# Editing a minibinder against NEURL4

Our target is human Neuralized-like protein 4 (NEURL4).

Target sequence: TLEFLENHGKNILLSNGNRTATRVASYNQGIVVINQPLVPQLLVQVRIDFLNRQWTSSLVLGVITCAPERLNFPASACALKRAAWLLRGRGVFHNGLKICEKFGPNLDTCPEGTILGLRLDSSGGLHLHVNGVDQGVAVPDVPQPCHALVDLYGQCEQVTIVNP

Starting binder sequence: SDALRLFFEAQRIIEEGGDPEEALKKAKEAFELFIKEGNLEFAAFTAVVIVELLKKLGKDPEEIKKWIEIAIELAEKAGNKLLVRIARKLEKE

Folding the sequences together gives this model.
């Protein structure tokens, strides 16, 4: 069963059988990782449950390729300097560097109820889904194994894994 | 849920340096709703927030002690080891 790992950002409270992550303080320290690696047949789906529009930036979504169980997470995902491919706003980032200015929708504007999905295709391409609609390949060749990551940053206060 | 909205309203007051009495009122309301919903993990964490607010407001030490005991009991019932650790730290502070 898909769950968020117990190793997570300092400001996260896990609930609902570790399928719901809530950032309970501040604006950062909200990194969570899905417990199973991505495989081509797996679409990991998370729903945005709570937003605070006081902040201008929202969640970061992506993958890490290093073992997540004992990783020390930085305050924000964008500070990851190794083994990370991230979607933030409209951009794609690798190890802290923007590699694409505009890929898909602006994550900073996604409303509560949005279901965001990540999957690998057979070529190792990372796809973003928004409310079931494939947005295309964000990253063409992600090393495996990799794990889906959500950073409950800024606006984003709660997400839930909604895979059946 | 109404409980979560009240909880986040209390947290925003705290973060913005607003009136801690108003934050405490909202936190207590959220706590009651979390209990009614059976959400022991959030009830426990909300009790921790209530303790912190009571200490900031200089409230009666006996009331503070009662809320610490509530937080510990709920965290243990929820089976959440991190919450138990958080709640027990309140006894030492």
């Amino acid at each position: 069963t898909l769950e968020f790992l117990e190793n997570h950002g300092k400001n996260i409270l896990l609930s609902n059988g570790n399928r719901t992550a809530t950032r309970v303080a501040s604006y950062n320290q909200g990194i969570v990782v899905i417990n199973q690696p991505l495989v081509p047949q797996l679409l990991v789906q998370v729903r945005i449950d709570f937003l605070n529009r006081q902040w201008t930036s929202s969640l970061v979504l992506g993958v890490i390729t290093c073992a997540p169980e004992r990783l020390n997470f930085p305050a924000s995902a964008c500070a990851l300097k190794r083994a990370a491919w991230l979607l933030r706003g409209r951009g794609v980032f690798h190890n802290g560097l923007k590699i694409c200015e505009k890929f898909g929708p602006n994550l900073d504007t996604c409303p509560e109820g949005t279901i965001l999905g990540l999957r690998l295709d057979s070529s190792g391409g990372l796809h973003l889904h928004v409310n079931g609609v494939d947005q295309g390949v964000a990253v063409p060749d992600v090393p495996q194994p990799c794990h889906a990551l959500v950073d409950l940053y800024g606006q984003c206060e709660q997400v839930t894994i909604v895979n059946p | 849920s109404d409980a979560l909205r009240l909880f986040f309203e209390a947290q925003r007051i705290i973060e913005e340096g607003g009136d801690p009495e108003e934050a405490l009122k909202k936190a207590k309301e959220a706590f009651e709703l979390f209990i009614k919903e059976g959400n022991l993990e959030f009830a426990a964490f909300t009790a921790v927030v209530i303790v912190e607010l009571l200490k900031k407001l200089g409230k009666d030490p006996e009331e503070i002690k009662k809320w610490i005991e509530i937080a510990i009991e709920l965290a243990e019932k929820a089976g959440n080891k991190l919450l138990v650790r958080i709640a027990r730290k309140l006894e030492k502070e």

Every structure and binding outcome here is a computational prediction, not a measurement.

## Round 1

We begin with two binder edits in helix 1: F to L at position 7 and Q to R at position 11. Computed binding stays just as poor as at the start. Neither design settles into a reliable position on the target, so we have no contacts to compare. The starting design remains our reference, the best design so far, on which each new edit is made.

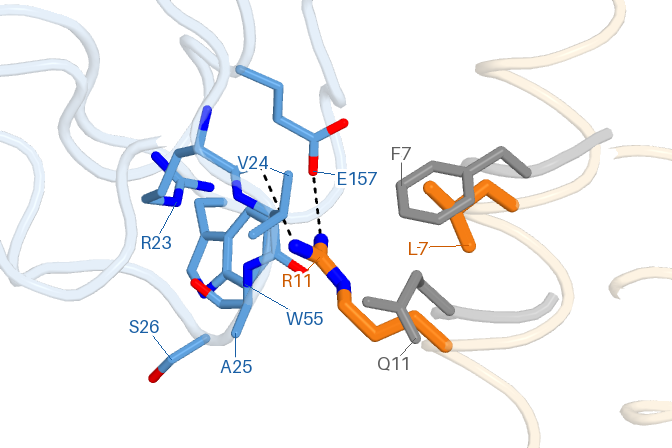
F to L at position 7 and Q to R at position 11, with old side chains in gray, new ones in orange and target residues, including R23, V24 and E157, in blue. Here and below, any dashes link polar atoms that lie close in one sampled model; the description keeps to bonds found in a majority of the models.

## Round 2

Q to R at position 11 comes up again, now with R to Y at position 12. This design scores no better than the reference. The pair shifts a positive charge one step along helix 1 and adds an aromatic ring, but the binder's placement is still uncertain. We keep neither edit.

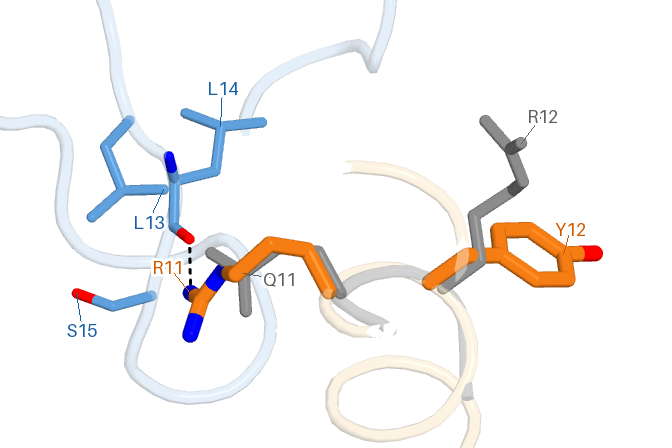
Q to R at position 11 and R to Y at position 12, with the old binder laid onto the new pose, beside target L13, L14 and S15.

## Round 3

This time Q to R at position 11 is paired with V to L at position 49, in helix 3. Predicted affinity increases, and we now have a pose we can interpret.

Binder R11 makes a hydrogen bond to the backbone of target V24, a loop residue. Arginine suits that job, with a long reach and several hydrogen bond donors. Yet it did not rescue the earlier designs. Binder L49 has no lasting contact with the target, so any help it gives may come through the packing of the binder's own helices. We credit the pair, and both edits enter the reference.

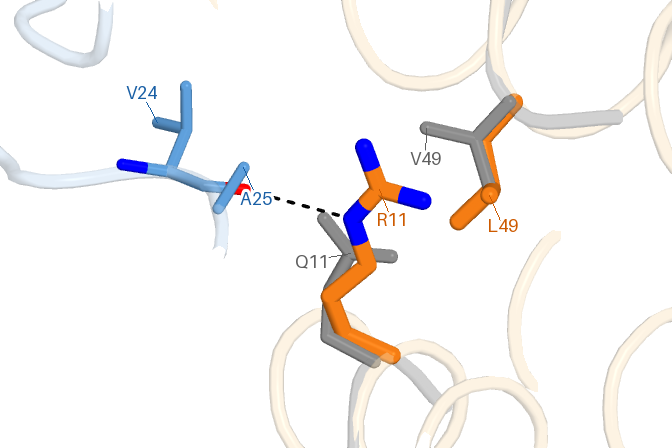
Q to R at position 11 and V to L at position 49, with target V24 and A25.

## Round 4

Next is I to L at position 86, in helix 5. Computed binding hardly moves. Neither isomer keeps in touch with the target. Elsewhere, binder R12 comes to rest against target N52, while binder F45 loses its contact with target L13, and these shifts may offset each other. The reference stands.

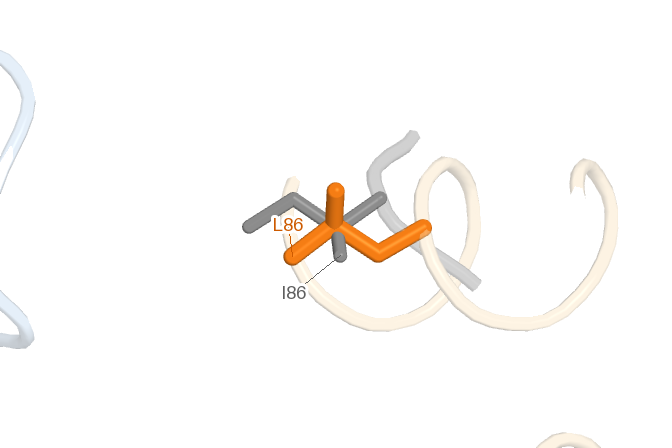
I to L at position 86, with no target residue close enough to draw.

## Round 5

What about L to Y at position 49? Predicted affinity probably decreases. The leucine had no regular partner on the target, yet with tyrosine the whole pose becomes doubtful. Perhaps a bulky ring with a polar tip fits poorly among the binder's helices. We keep leucine.

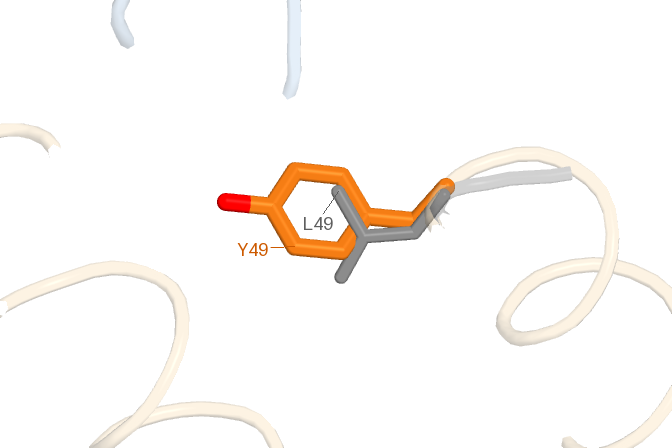
L to Y at position 49, with the old binder superimposed on the new pose and no target residue nearby.

## Round 6

Three edits arrive together in helix 3: T to A at position 46, V to A at position 48 and L to V at position 49. Computed binding goes down. None of the old side chains held the target directly, but the variant has no dependable pose. All three replacements are smaller, so they may remove internal support for the binding face. We can't separate their effects, and all are dropped.

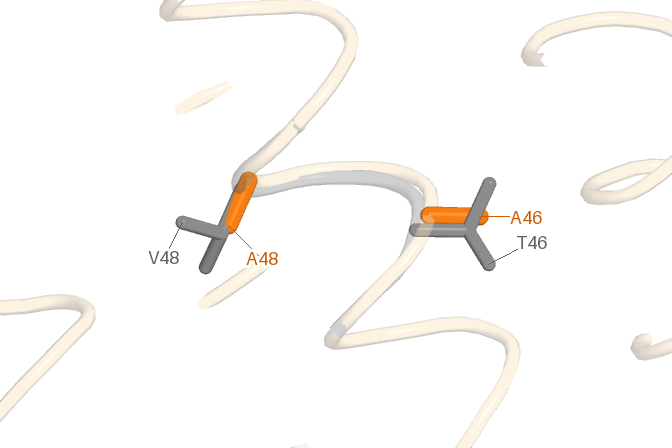
T to A at position 46 and V to A at position 48, with the old binder laid onto the new pose and no target residue in range.

## Round 7

Now we take A to R at position 3, L to V at position 49 and K to E at position 89. The result scores below the reference and is set aside. These sites, in helices 1, 3 and 5, had no persistent target contacts, and again the placement becomes unreliable. Valine at 49 is shared with the previous round, which makes it a suspect in this background, although it has not been tested alone.

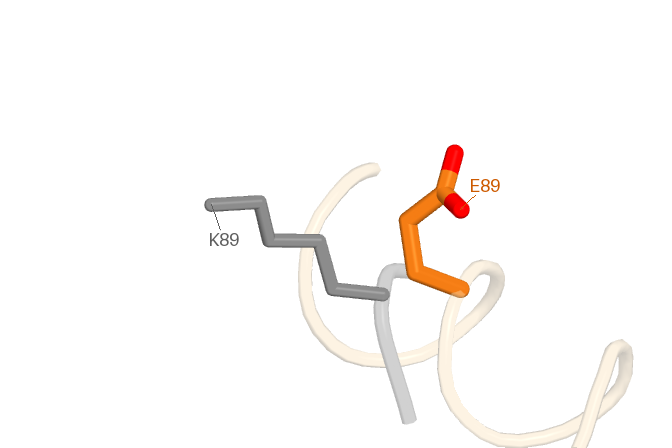
K to E at position 89, with no target residue near enough to show.

## Round 8

Here is a single edit in helix 3, F to Y at position 45. It is expected to reduce affinity. Binder F45 lies against target L13, on a strand, and V24, in a loop. With tyrosine, no trustworthy pose remains.

The only difference is a hydroxyl group. Leucine and valine side chains offer it no hydrogen bond, so a reasonable inference is that this patch prefers a wholly nonpolar ring, or lacks room for the extra group. Phenylalanine stays.

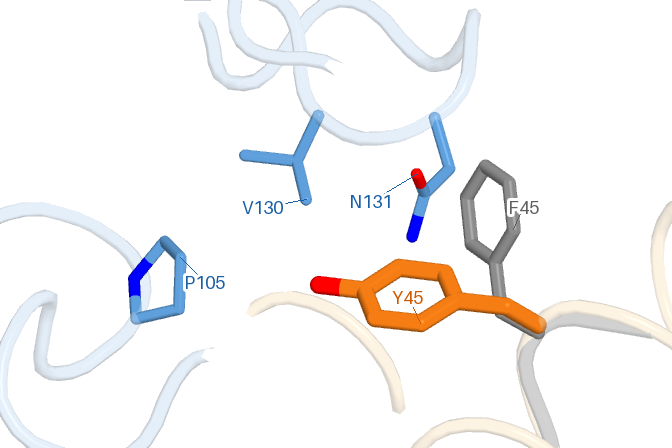
F to Y at position 45, with the old binder overlaid on the new pose, beside target P105, V130 and N131.

## Round 9

This round combines L to F at position 4, E to R at position 16, V to I at position 48 and L to W at position 82. Predicted affinity increases greatly.

In helix 1, binder L4 touched target F50. The larger F4 keeps that contact and also reaches target Q158, plausibly because a flat ring covers more of these strands. In helix 5, binder L82 only grazed target H8, whereas W82 rests on target L13, joining the hydrophobic contacts there. Positions 16 and 48 have no sustained target contact before or after.

Other contacts shift too. Binder R11 now leans on target V24 and hydrogen bonds to the backbone of target R23. Binder F7 leaves target V24, and binder E15 loses its hydrogen bond to the backbone of target S26. The new rings are a tempting explanation, but no edit is isolated. All four go into the reference.

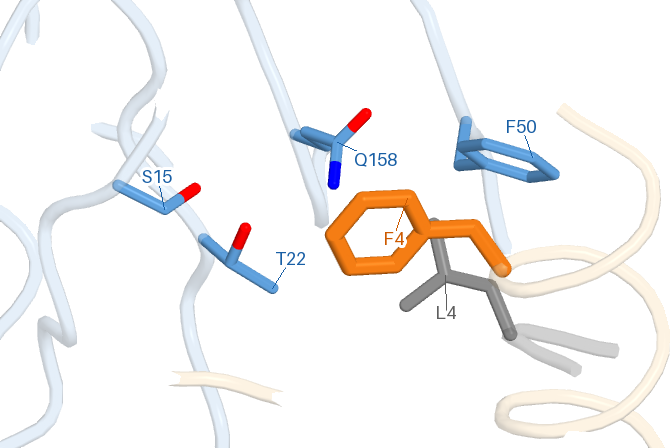
L to F at position 4, with target S15, T22, F50 and Q158.

## Round 10

We move to I to V at position 48, K to R at position 81 and R to D at position 85. The design scores about level with the reference. None of these residues engages the target consistently, before or after. Binder R11 adds a contact with target A25 and a hydrogen bond to the backbone of target S26, so notice that extra contacts need not raise predicted affinity. Nothing carries forward.

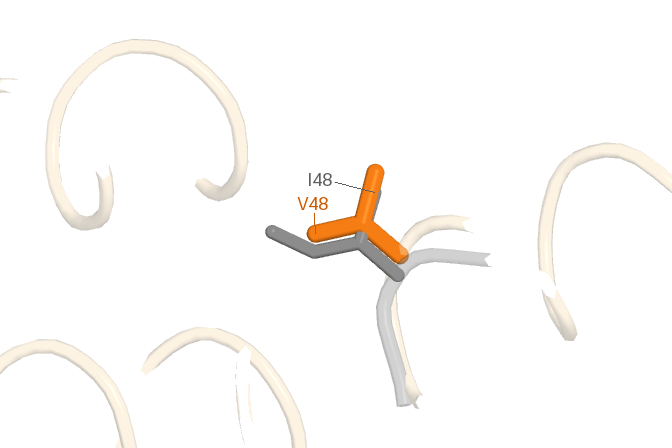
I to V at position 48, with no target residue within drawing distance.

## Round 11

I to V at position 48 returns, with L to M at position 49 and R to E at position 85. Computed binding is essentially unchanged. The edited sites still lack stable target contacts. Binder R5 now meets target F50, and binder R11 forms a salt bridge with target E157, with no evident net benefit. Methionine seems tolerated at 49 in this combination, but we keep the reference.

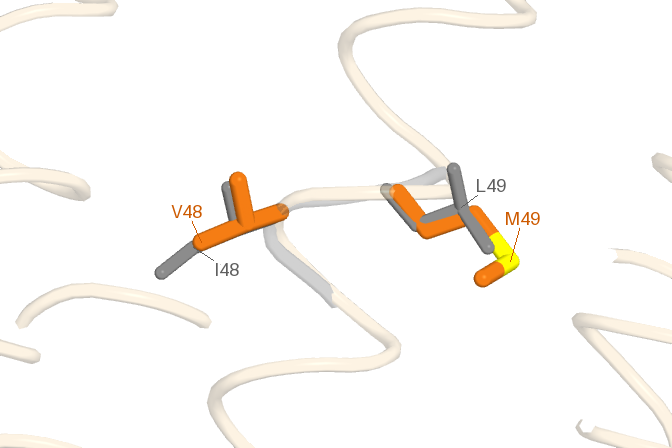
I to V at position 48 and L to M at position 49, with no target residue close by.

## Round 12

Consider F to H at position 4 together with F to Y at position 42. Computed binding goes down sharply.

Binder F4 lay against target F50 and Q158, while H4 finds no lasting partner. Binder F42, in helix 3, covered target L13, S15, T22 and V24. The variant adopts a different pose, in which Y42 touches target L97 and hydrogen bonds to the backbone of target K98.

Both edits make a nonpolar ring more polar, which likely makes it harder to bury at the original site. That echoes round 8, although here we can't divide the blame. Both phenylalanines stay.

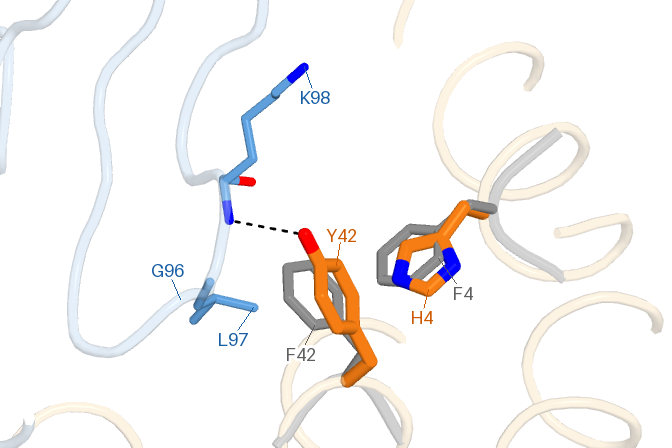
F to Y at position 42 and F to H at position 4, with the old binder laid onto the new pose, beside target G96, L97 and K98.

## Round 13

Two familiar edits now meet: L to V at position 49 and R to D at position 85. Predicted affinity increases slightly, and this becomes the reference. Neither position holds on to the target in either design, so the contacts don't explain the gain. Valine at 49 appeared in the poorer designs of rounds 6 and 7, which suggests that its effect depends on the surrounding sequence.

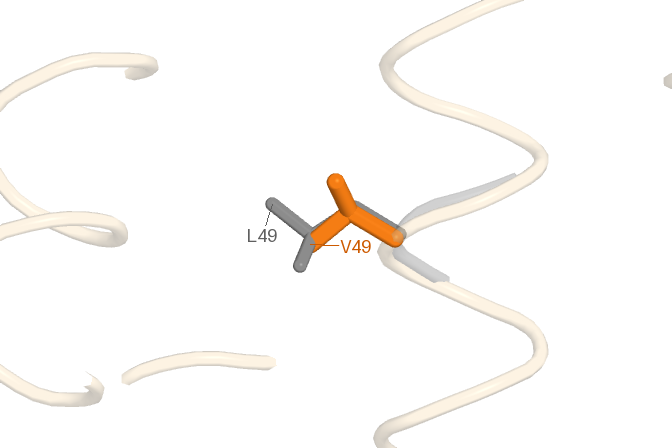
L to V at position 49, with no target residue near enough to appear.

## Round 14

We turn to R to L at position 16, in helix 1. Predicted affinity stays about the same. The arginine had no regular target contact, and the leucine only brushes target Q54, probably burying too little surface to matter. Binder W82 picks up target L13 again, a contact that seems to come and go. The edit is not kept.

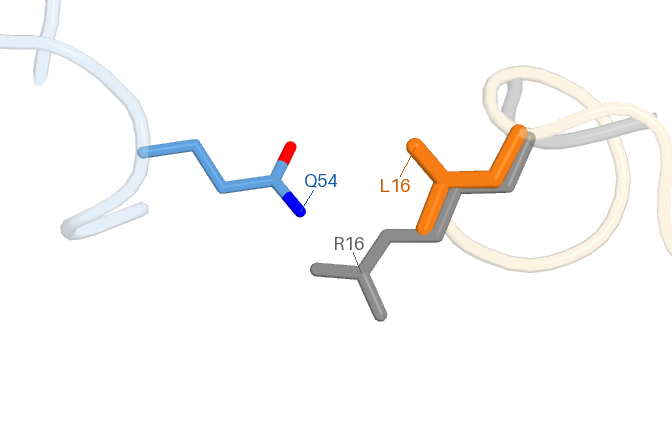
R to L at position 16, with target Q54.

## What the predictions favor

The best design is the one from round 13, which scores far above the start and has a confidently predicted interface.

Final binder sequence: SDAFRLFFEARRIIERGGDPEEALKKAKEAFELFIKEGNLEFAAFTAIVIVELLKKLGKDPEEIKKWIEIAIELAEKAGNKWLVDIARKLEKE

It carries L to F at position 4, Q to R at position 11, E to R at position 16, V to I at position 48, L to W at position 82 and R to D at position 85. Position 49 is back to its original valine.

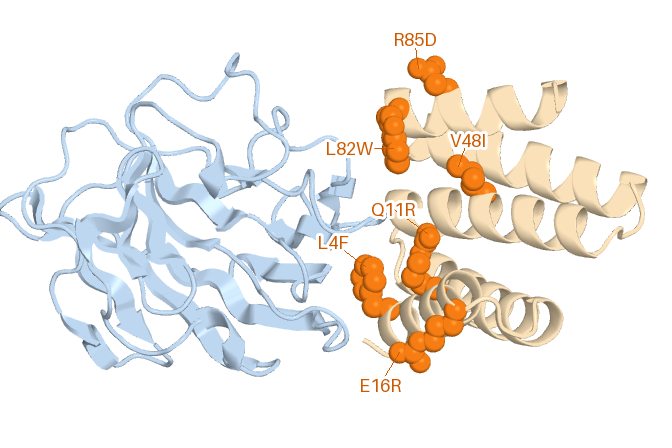
The whole final complex, with the target in pale blue, the binder in pale orange and side chains that differ from the start as orange spheres.

So what does this target want? The predictions favor nonpolar rings on two neighboring patches. On the first, binder F42 and F45 cover target L13 and V24, with F42 extending to target S15 and T22. Binder E41 and L83 also sit against target L13. On the second, binder F4 and F8 meet target F50, and F8 also touches target T22 and E157.

Alongside the rings, a long, positive side chain fits at binder position 12. Its arginine forms a salt bridge with target E157, hydrogen bonds to the backbone of target L51 and rests against target N52. Binder E15 puts a like charge near target E157, a possible liability that remains untested. Binder R11 and W82 arrived in favorable combinations, but neither is among the final design's consistent contacts.

Away from direct contact, the predictions accept valine, leucine or methionine at binder position 49, depending on context, and probably disfavor tyrosine. They also argue against shrinking positions 46, 48 and 49 together. Above all, they favor keeping phenylalanine at 4, 42 and 45, and avoiding more polar rings there.